Biochemist: The target is a cyclophilin-like domain-containing protein from Alphaproteobacteria, and the binder is a nanobody, numbered sequentially.

Target: MWKSTLGAAAVALGLSGAAMAQEQISISSGWGDVTATLADNEAAEALLEMLPLTIDMRDHLRQEKTGYLPSDLPELARQRDFSTGTLGLWSSNHFVIYYSSGSVPAPGIIILGQVTGDVSIFDRPGNLTVELTRLE

Starting nanobody: QVQLQESGGGLVQPGGSLRLSCAASGSVSKILENGWYRQAPGKQRELVAAIDEFDYTRYADSVKGRFTISRDNAKNTVYLQMNSLKPEDTAVYYCTATLEGEDPEYWGQGTQVTVSS

In silico complex, binder last:
């Protein structure tokens, strides 16, 4: 006689809301520190491999801090829109911290991540040196 | 050692136009960015428009489509063309220049714009 005991051995893993782990970084400066979560893409991975980094940044158009990376990141799909706290890549090596929202001209930016702390510490004119480090 | 001189402010009726100019003089090195800010009485100073060395621009939402920033590198002069002016555009307008290797940016003395009948 066939048995119907193959039903419903559900293994409950005890995790609710399973989340993919994303790499976190610290962005430290003389104006304060924030944390950020890196995007899950090849450019963000390449950035992570460069850490720790020190980047000399300047204010650009009163919307962002921008500075050069020591080497290019891989090219990926770009977008023009950004939001407050976006970490972006302009061109192949301009690291950008957006402290406002808006749109950039074509070809746009690669999204590298999102600040999870108070990005408004960067919303002031003037130059700034930041240090990027892993938070693991 | 850089001075910014604004001109072109004044009294204008609603719907009118003005063109502000800002000339840089002195030991002017490479200009990375120029800006126009405004401050109305009792309000905080706000960005109106900015332009970088590659002609990328940013505008405040309240002025998009009405104001245009431009520059003449040969004259070290930045302009703000202000069309369709409204009473809420009444403010002192300041120009700025960010020079390579210098911090903070330079500021002009301001020019009054008054939009009133």
């Amino acid at each position: 006689m066939w048995k119907s005991t193959l039903g419903a051995a559900a293994v409950a893993l005890g995790l609710s809301g399973a989340a993919m782990a994303q790499e976190q970084i610290s962005i430290s400066s003389g104006w304060g520190d924030v944390t950020a979560t890196l995007a899950d893409n090849e450019a963000a991975e390449a950035l992570l491999e460069m850490l720790p980094l020190t980047i000399d940044m300047r204010d650009h158009l009163r919307q962002e801090k921008t500075g050069y990376l020591p080497s290019d990141l891989p090219e990926l799909a770009r977008q023009r829109d950004f939001s407050t706290g976006t970490l972006g890549l302009w061109s192949s090596n301009h690291f950008v911290i957006y402290y406002s929202s808006g749109s950039v001209p074509a070809p746009g930016i690669i999204i590298l991540g999102q600040v999870t702390g108070d990005v408004s510490i960067f919303d002031r004119p003037g130059n700034l040196t930041v240090e990027l480090t892993r938070l693991e | 050692q850089v001075q910014l001189q604004e001109s072109g402010g004044g009294l204008v009726q609603p719907g009118g136009s003005l063109r502000l100019s800002c000339a840089a003089s002195g030991s002017v090195s490479k200009i990375l960015e120029n800006g126009w800010y405004r401050q109305a009485p009792g309000k905080q100073r706000e960005l109106v428009a900015a332009i970088d060395e590659f002609d990328y621009t940013r505008y405040a939402d309240s002025v998009k489509g009405r104001f245009t920033i431009s520059r003449d590198n040969a004259k070290n002069t930045v302009y703000l063309q202000m069309n369709s002016l409204k009473p809420e555009d009444t403010a002192v307008y300041y120009c700025t220049a960010t020079l390579e290797g210098e911090d903070p940016e330079y500021w002009g003395q301001g020019t009054q714009v008054t939009v009133s009948s």

Where is the site?

Structural biologist: It centres on the target's R58 to Q63, a strand-and-loop stretch, with W90 and loop residues P105, P125 and N127 nearby. Every structure and outcome here is a computed prediction, not an assay measurement.

Biochemist: The first mutant has I51→Q, D52→V and Y56→L in CDR2. What do the original residues touch?

Structural biologist: I51 grazes target L61, D52 hydrogen-bonds to target H60, and Y56 rests against target W90 and P105. Predicted binding is much weaker, with no reliable placement. Losing both a hydrogen-bond acceptor and an aromatic ring may explain it.

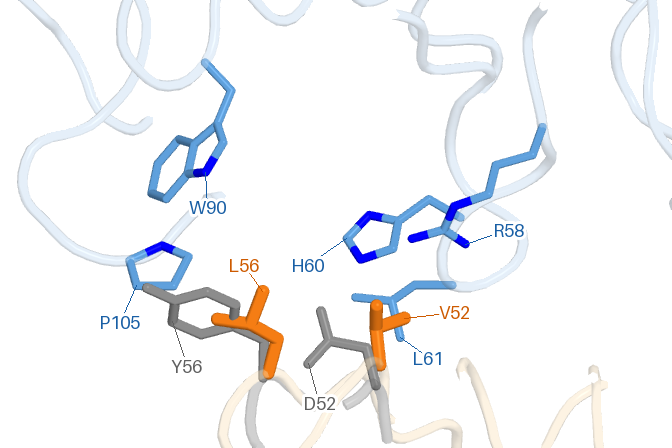
Y56→L and D52→V overlaid on the earlier pose near target H60, W90 and P105, with old side chains gray, new ones orange and target residues blue. In every panel, a dashed line is a polar contact in that particular model; the text goes by what most predictions agree on, which may be fewer bonds.

Biochemist: What about V28→I, D52→S and E102→D?

Structural biologist: Only D52 has a steady contact, with target H60. The modelled interaction gets far weaker and the pose becomes uncertain. Serine, shorter and uncharged, may not replace that carboxylate.

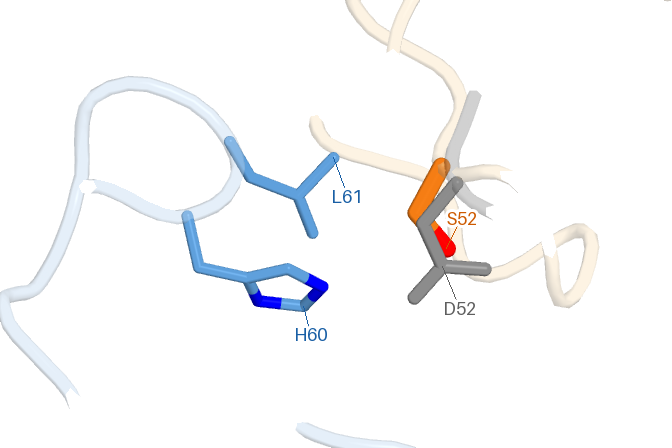
D52→S beside target H60 and L61.

Biochemist: And T57→R with D103→S?

Structural biologist: T57 brushes target L61, while D103, in CDR3, contacts target G126 and hydrogen-bonds to the N127 backbone. This is a poorer predicted binder, without a dependable pose. Serine may lose that bond, or arginine may suit an arginine-bearing site badly.

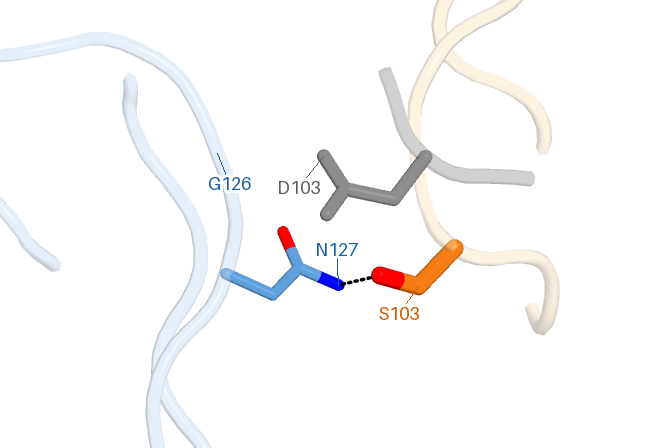
D103→S beside target G126 and N127.

Biochemist: How do E33→Q, A50→L and I51→L fare?

Structural biologist: All three originals touch target L61, I51 only lightly, and E33 in CDR1 hydrogen-bonds to its backbone. The combination is predicted to be harmless, ranking about level, so the baseline stays. Q33 keeps the bond and L50 also reaches target R62, but L51 has no steady contact and binder R58 leaves target Q63. Gains and losses may cancel.

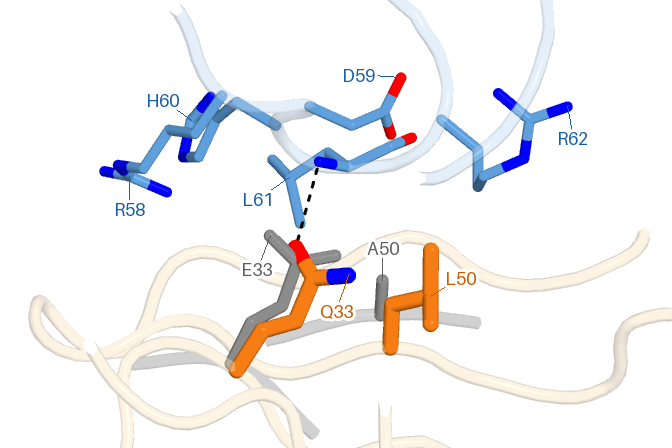
E33→Q and A50→L beside target R58 through R62.

Biochemist: Suppose we take V28→I and E33→D.

Structural biologist: V28 has no steady partner; E33 lies against target L61 and bonds to its backbone. The modelled interaction gets stronger, making this the baseline. D33 keeps the hydrogen bond and adds a salt bridge to target R58. The shorter acid probably positions its charge better, though I28, still without contacts, could contribute.

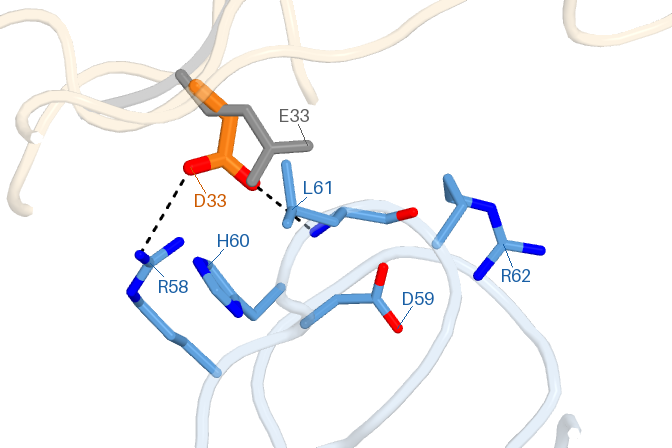
E33→D beside target R58 through R62.

Biochemist: Then K30→S, D33→E and E102→D?

Structural biologist: Only D33 engages the target, at R58 and L61. The mutant is expected to be a much weaker binder, with no trustworthy pose. The salt bridge may be lost, but the starting design docks with E33, so that reversal alone seems insufficient.

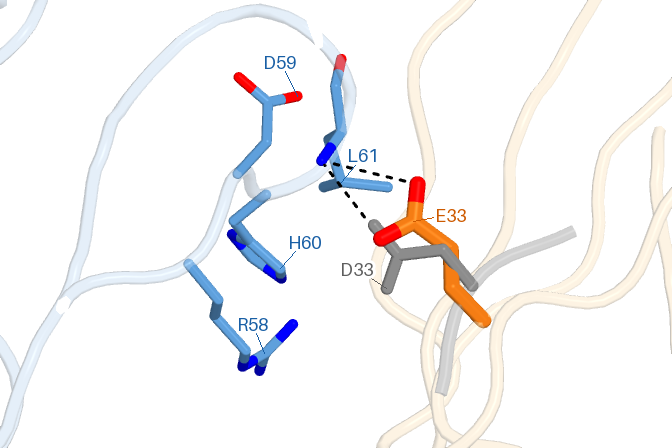
D33→E beside target R58 through L61.

Biochemist: What happens with Y56→G and R58→I in the binder's CDR2?

Structural biologist: Y56 covers target W90 and P105. Binder R58 hydrogen-bonds to the backbone of target L61 and R62 and leans on L61 and Q63. The pair is predicted to be very harmful, leaving the placement unresolved. Glycine offers no ring and isoleucine no side-chain hydrogen bonds; either could matter.

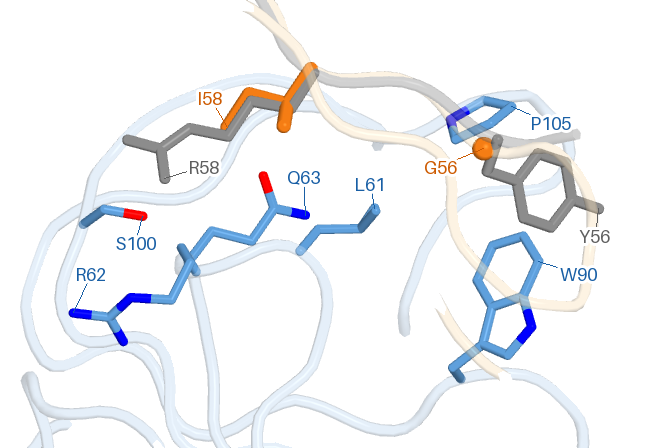
R58→I and Y56→G overlaid on the earlier pose near target L61, R62, Q63, W90 and P105.

Biochemist: How about L32→K and D33→K?

Structural biologist: L32 lies against target R58, and D33 pairs with that arginine and bonds to the L61 backbone. Predicted binding is far weaker, and no clear pose emerges. Two positive charges beside an arginine probably repel it.

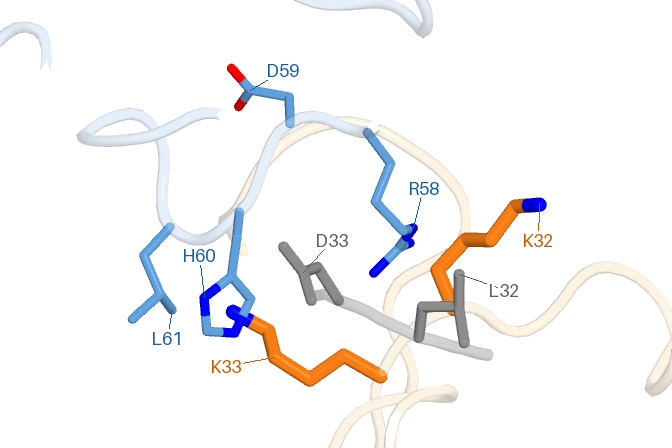
D33→K and L32→K beside target R58 through L61.

Biochemist: Now A50→M, with T98→D and E105→F in CDR3?

Structural biologist: A50 touches target L61; the others have no steady contacts. This is a much better predicted binder and becomes the baseline. M50 spans target L61 and R62, and F105 settles against target R62 and P125. Binder D33 and D52 gain contact with L61, while Y56 loses target W90. Added nonpolar contact is the likely benefit, though no substitution is isolated, and D98 sits near the like-charged target D59.

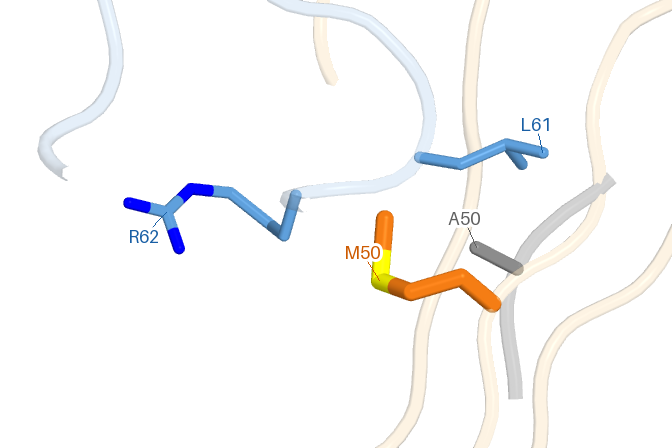
A50→M beside target L61 and R62.

Biochemist: What of E53→D and F54→L in CDR2?

Structural biologist: Neither original steadily touches the target. The modelled interaction gets weaker. The replacements make no steady contacts either, so the interface offers no explanation.

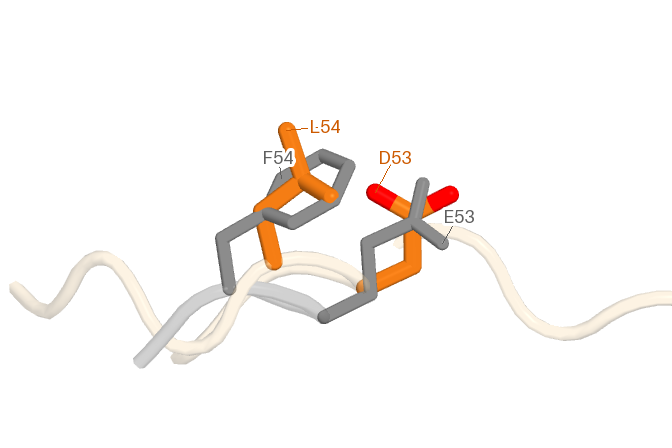
E53→D and F54→L, with no target residue close enough to draw.

Biochemist: And F54→L with D55→G and E102→D?

Structural biologist: None of these has a steady target partner. Predicted binding is stronger, and all three carry into the baseline. D102 just grazes target N127, too little to explain the gain. Glycine might ease the CDR2 turn, but that is conjecture.

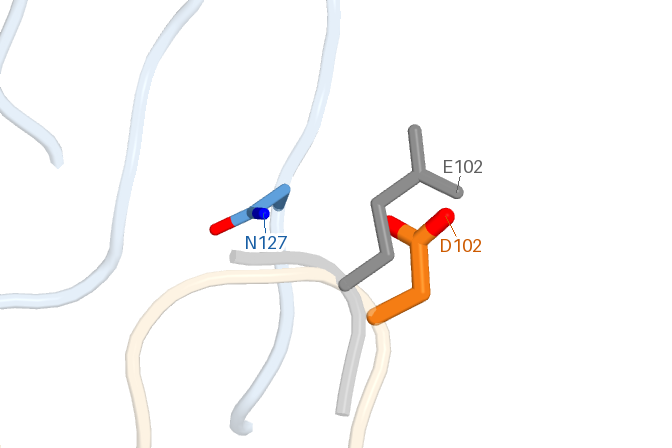
E102→D beside target N127.

Biochemist: Consider D33→Q, Y56→E and G101→S.

Structural biologist: In this baseline, D33 contacts target L61 and bonds to its backbone, Y56 rests on target P105, and G101's backbone hydrogen-bonds to target N127. The mutant is expected to be a far weaker binder. Q33 bonds to the target's D59 and L61 backbone and touches H60, E56 still meets P105, and binder R58 gains contact with L61, but S101 only brushes N127. Q33 was tolerated earlier, so the lost ring or the lost N127 bond seems likelier to blame.

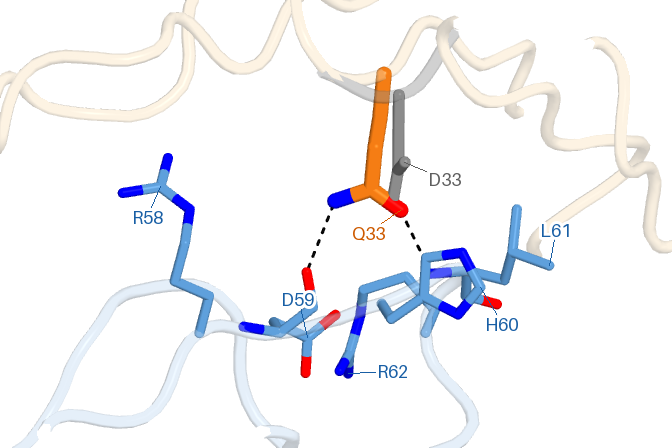
D33→Q beside target R58 through R62.

Biochemist: What if those positions take D33→V, Y56→R and G101→D?

Structural biologist: The same contacts with target L61, P105 and N127 are at stake. The modelled interaction gets much weaker, with no convincing pose. Valine's side chain cannot hydrogen-bond, arginine lacks the ring, and aspartate may strain a backbone suited to glycine.

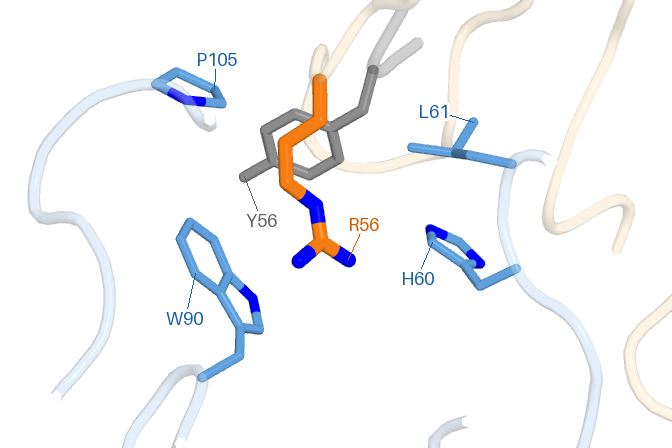
Y56→R near target H60, L61, W90 and P105.

Biochemist: And D33→Y, D98→R and G101→N?

Structural biologist: D33 bonds to target L61, G101 to target N127, and D98 lies near target D59. These substitutions are predicted to be very harmful, and the pose is uncertain. Arginine could in principle pair with D59, but crowding at binder 33 or losing the glycine may outweigh that.

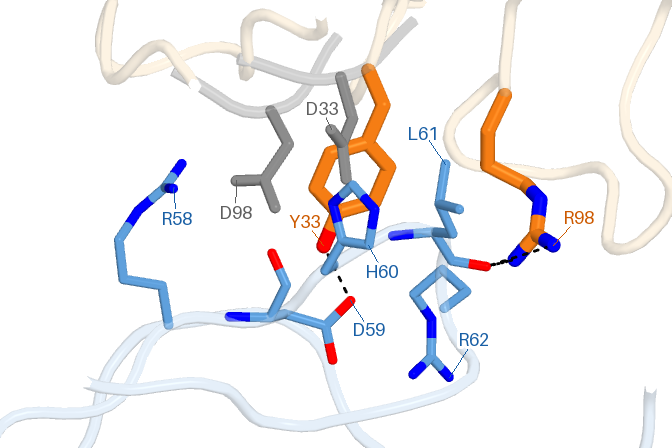
D33→Y and D98→R beside target R58 through R62.

Biochemist: How does the binder take D52→W, R58→W and F105→H?

Structural biologist: D52 bonds to target H60, binder R58 to the target's L61 and R62 backbone, and F105 lies against target R62 and P125. It is a far poorer predicted binder, with no settled placement. Bulky tryptophans probably disrupt those hydrogen bonds, and histidine offers less nonpolar surface than phenylalanine.

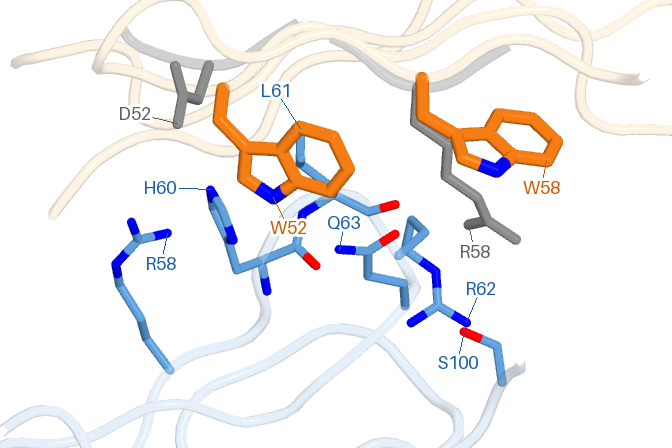
R58→W and D52→W overlaid on the earlier pose near target H60 through Q63.

Biochemist: What about D52→E with F105→M?

Structural biologist: Again, D52 holds target H60 and F105 covers target R62 and P125. Predicted binding is much weaker, without a reliable pose. Both preserve broad chemistry, so the acid's length or the ring's flat shape may matter.

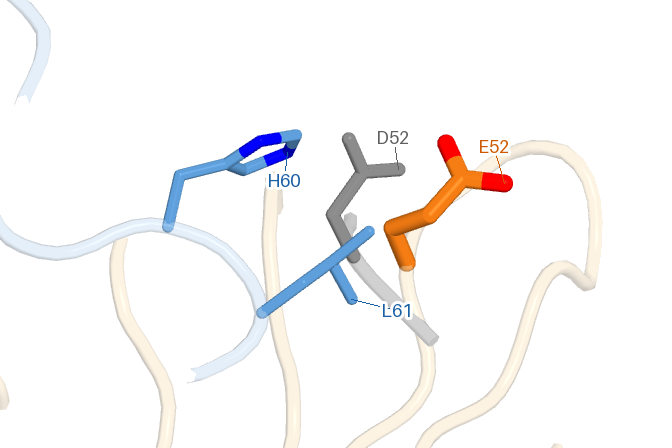
D52→E beside target H60 and L61.

Biochemist: Which design comes out best?

Structural biologist: The one combining V28→I, E33→D, A50→M, F54→L, D55→G, T98→D, E102→D and E105→F. It is expected to be a much stronger binder than the start, with a confidently predicted interface.

Its sequence: QVQLQESGGGLVQPGGSLRLSCAASGSISKILDNGWYRQAPGKQRELVAMIDELGYTRYADSVKGRFTISRDNAKNTVYLQMNSLKPEDTAVYYCTADLEGDDPFYWGQGTQVTVSS

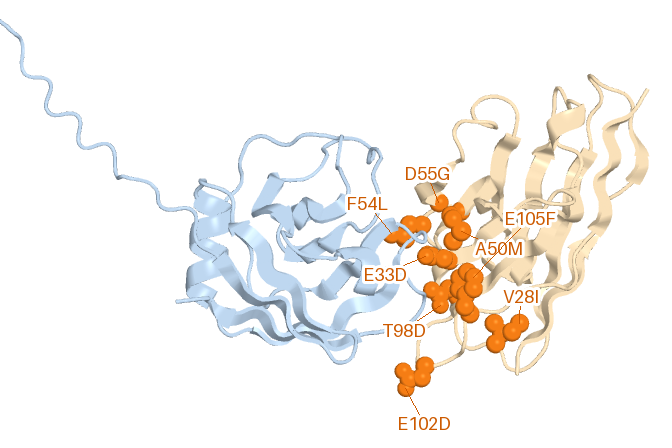
The final complex, target pale blue and binder pale orange, with side chains that differ from the start as orange spheres.

Biochemist: So what does this target want?

Structural biologist: The predictions favor polar anchors surrounded by nonpolar contact. Binder D33 and R58 hydrogen-bond to the target's exposed backbone around L61, and the short acid D52 engages target H60. D33's salt bridge is absent from the final model, so its backbone bond looks the more durable feature.

Around those anchors, the models favor binder L32 against target R58, the long nonpolar M50 across target L61 and R62, and aromatic rings: Y56 on target P105 and F105 on target R62 and P125. Binder G101 bonds to target N127 through its backbone.

Avoid lysines facing target R58, and nonpolar or bulky replacements for the anchors. Every mutant replacing binder D52, Y56, R58 or G101 has much weaker predicted binding, though each carries other substitutions too, so individual contributions remain inferred.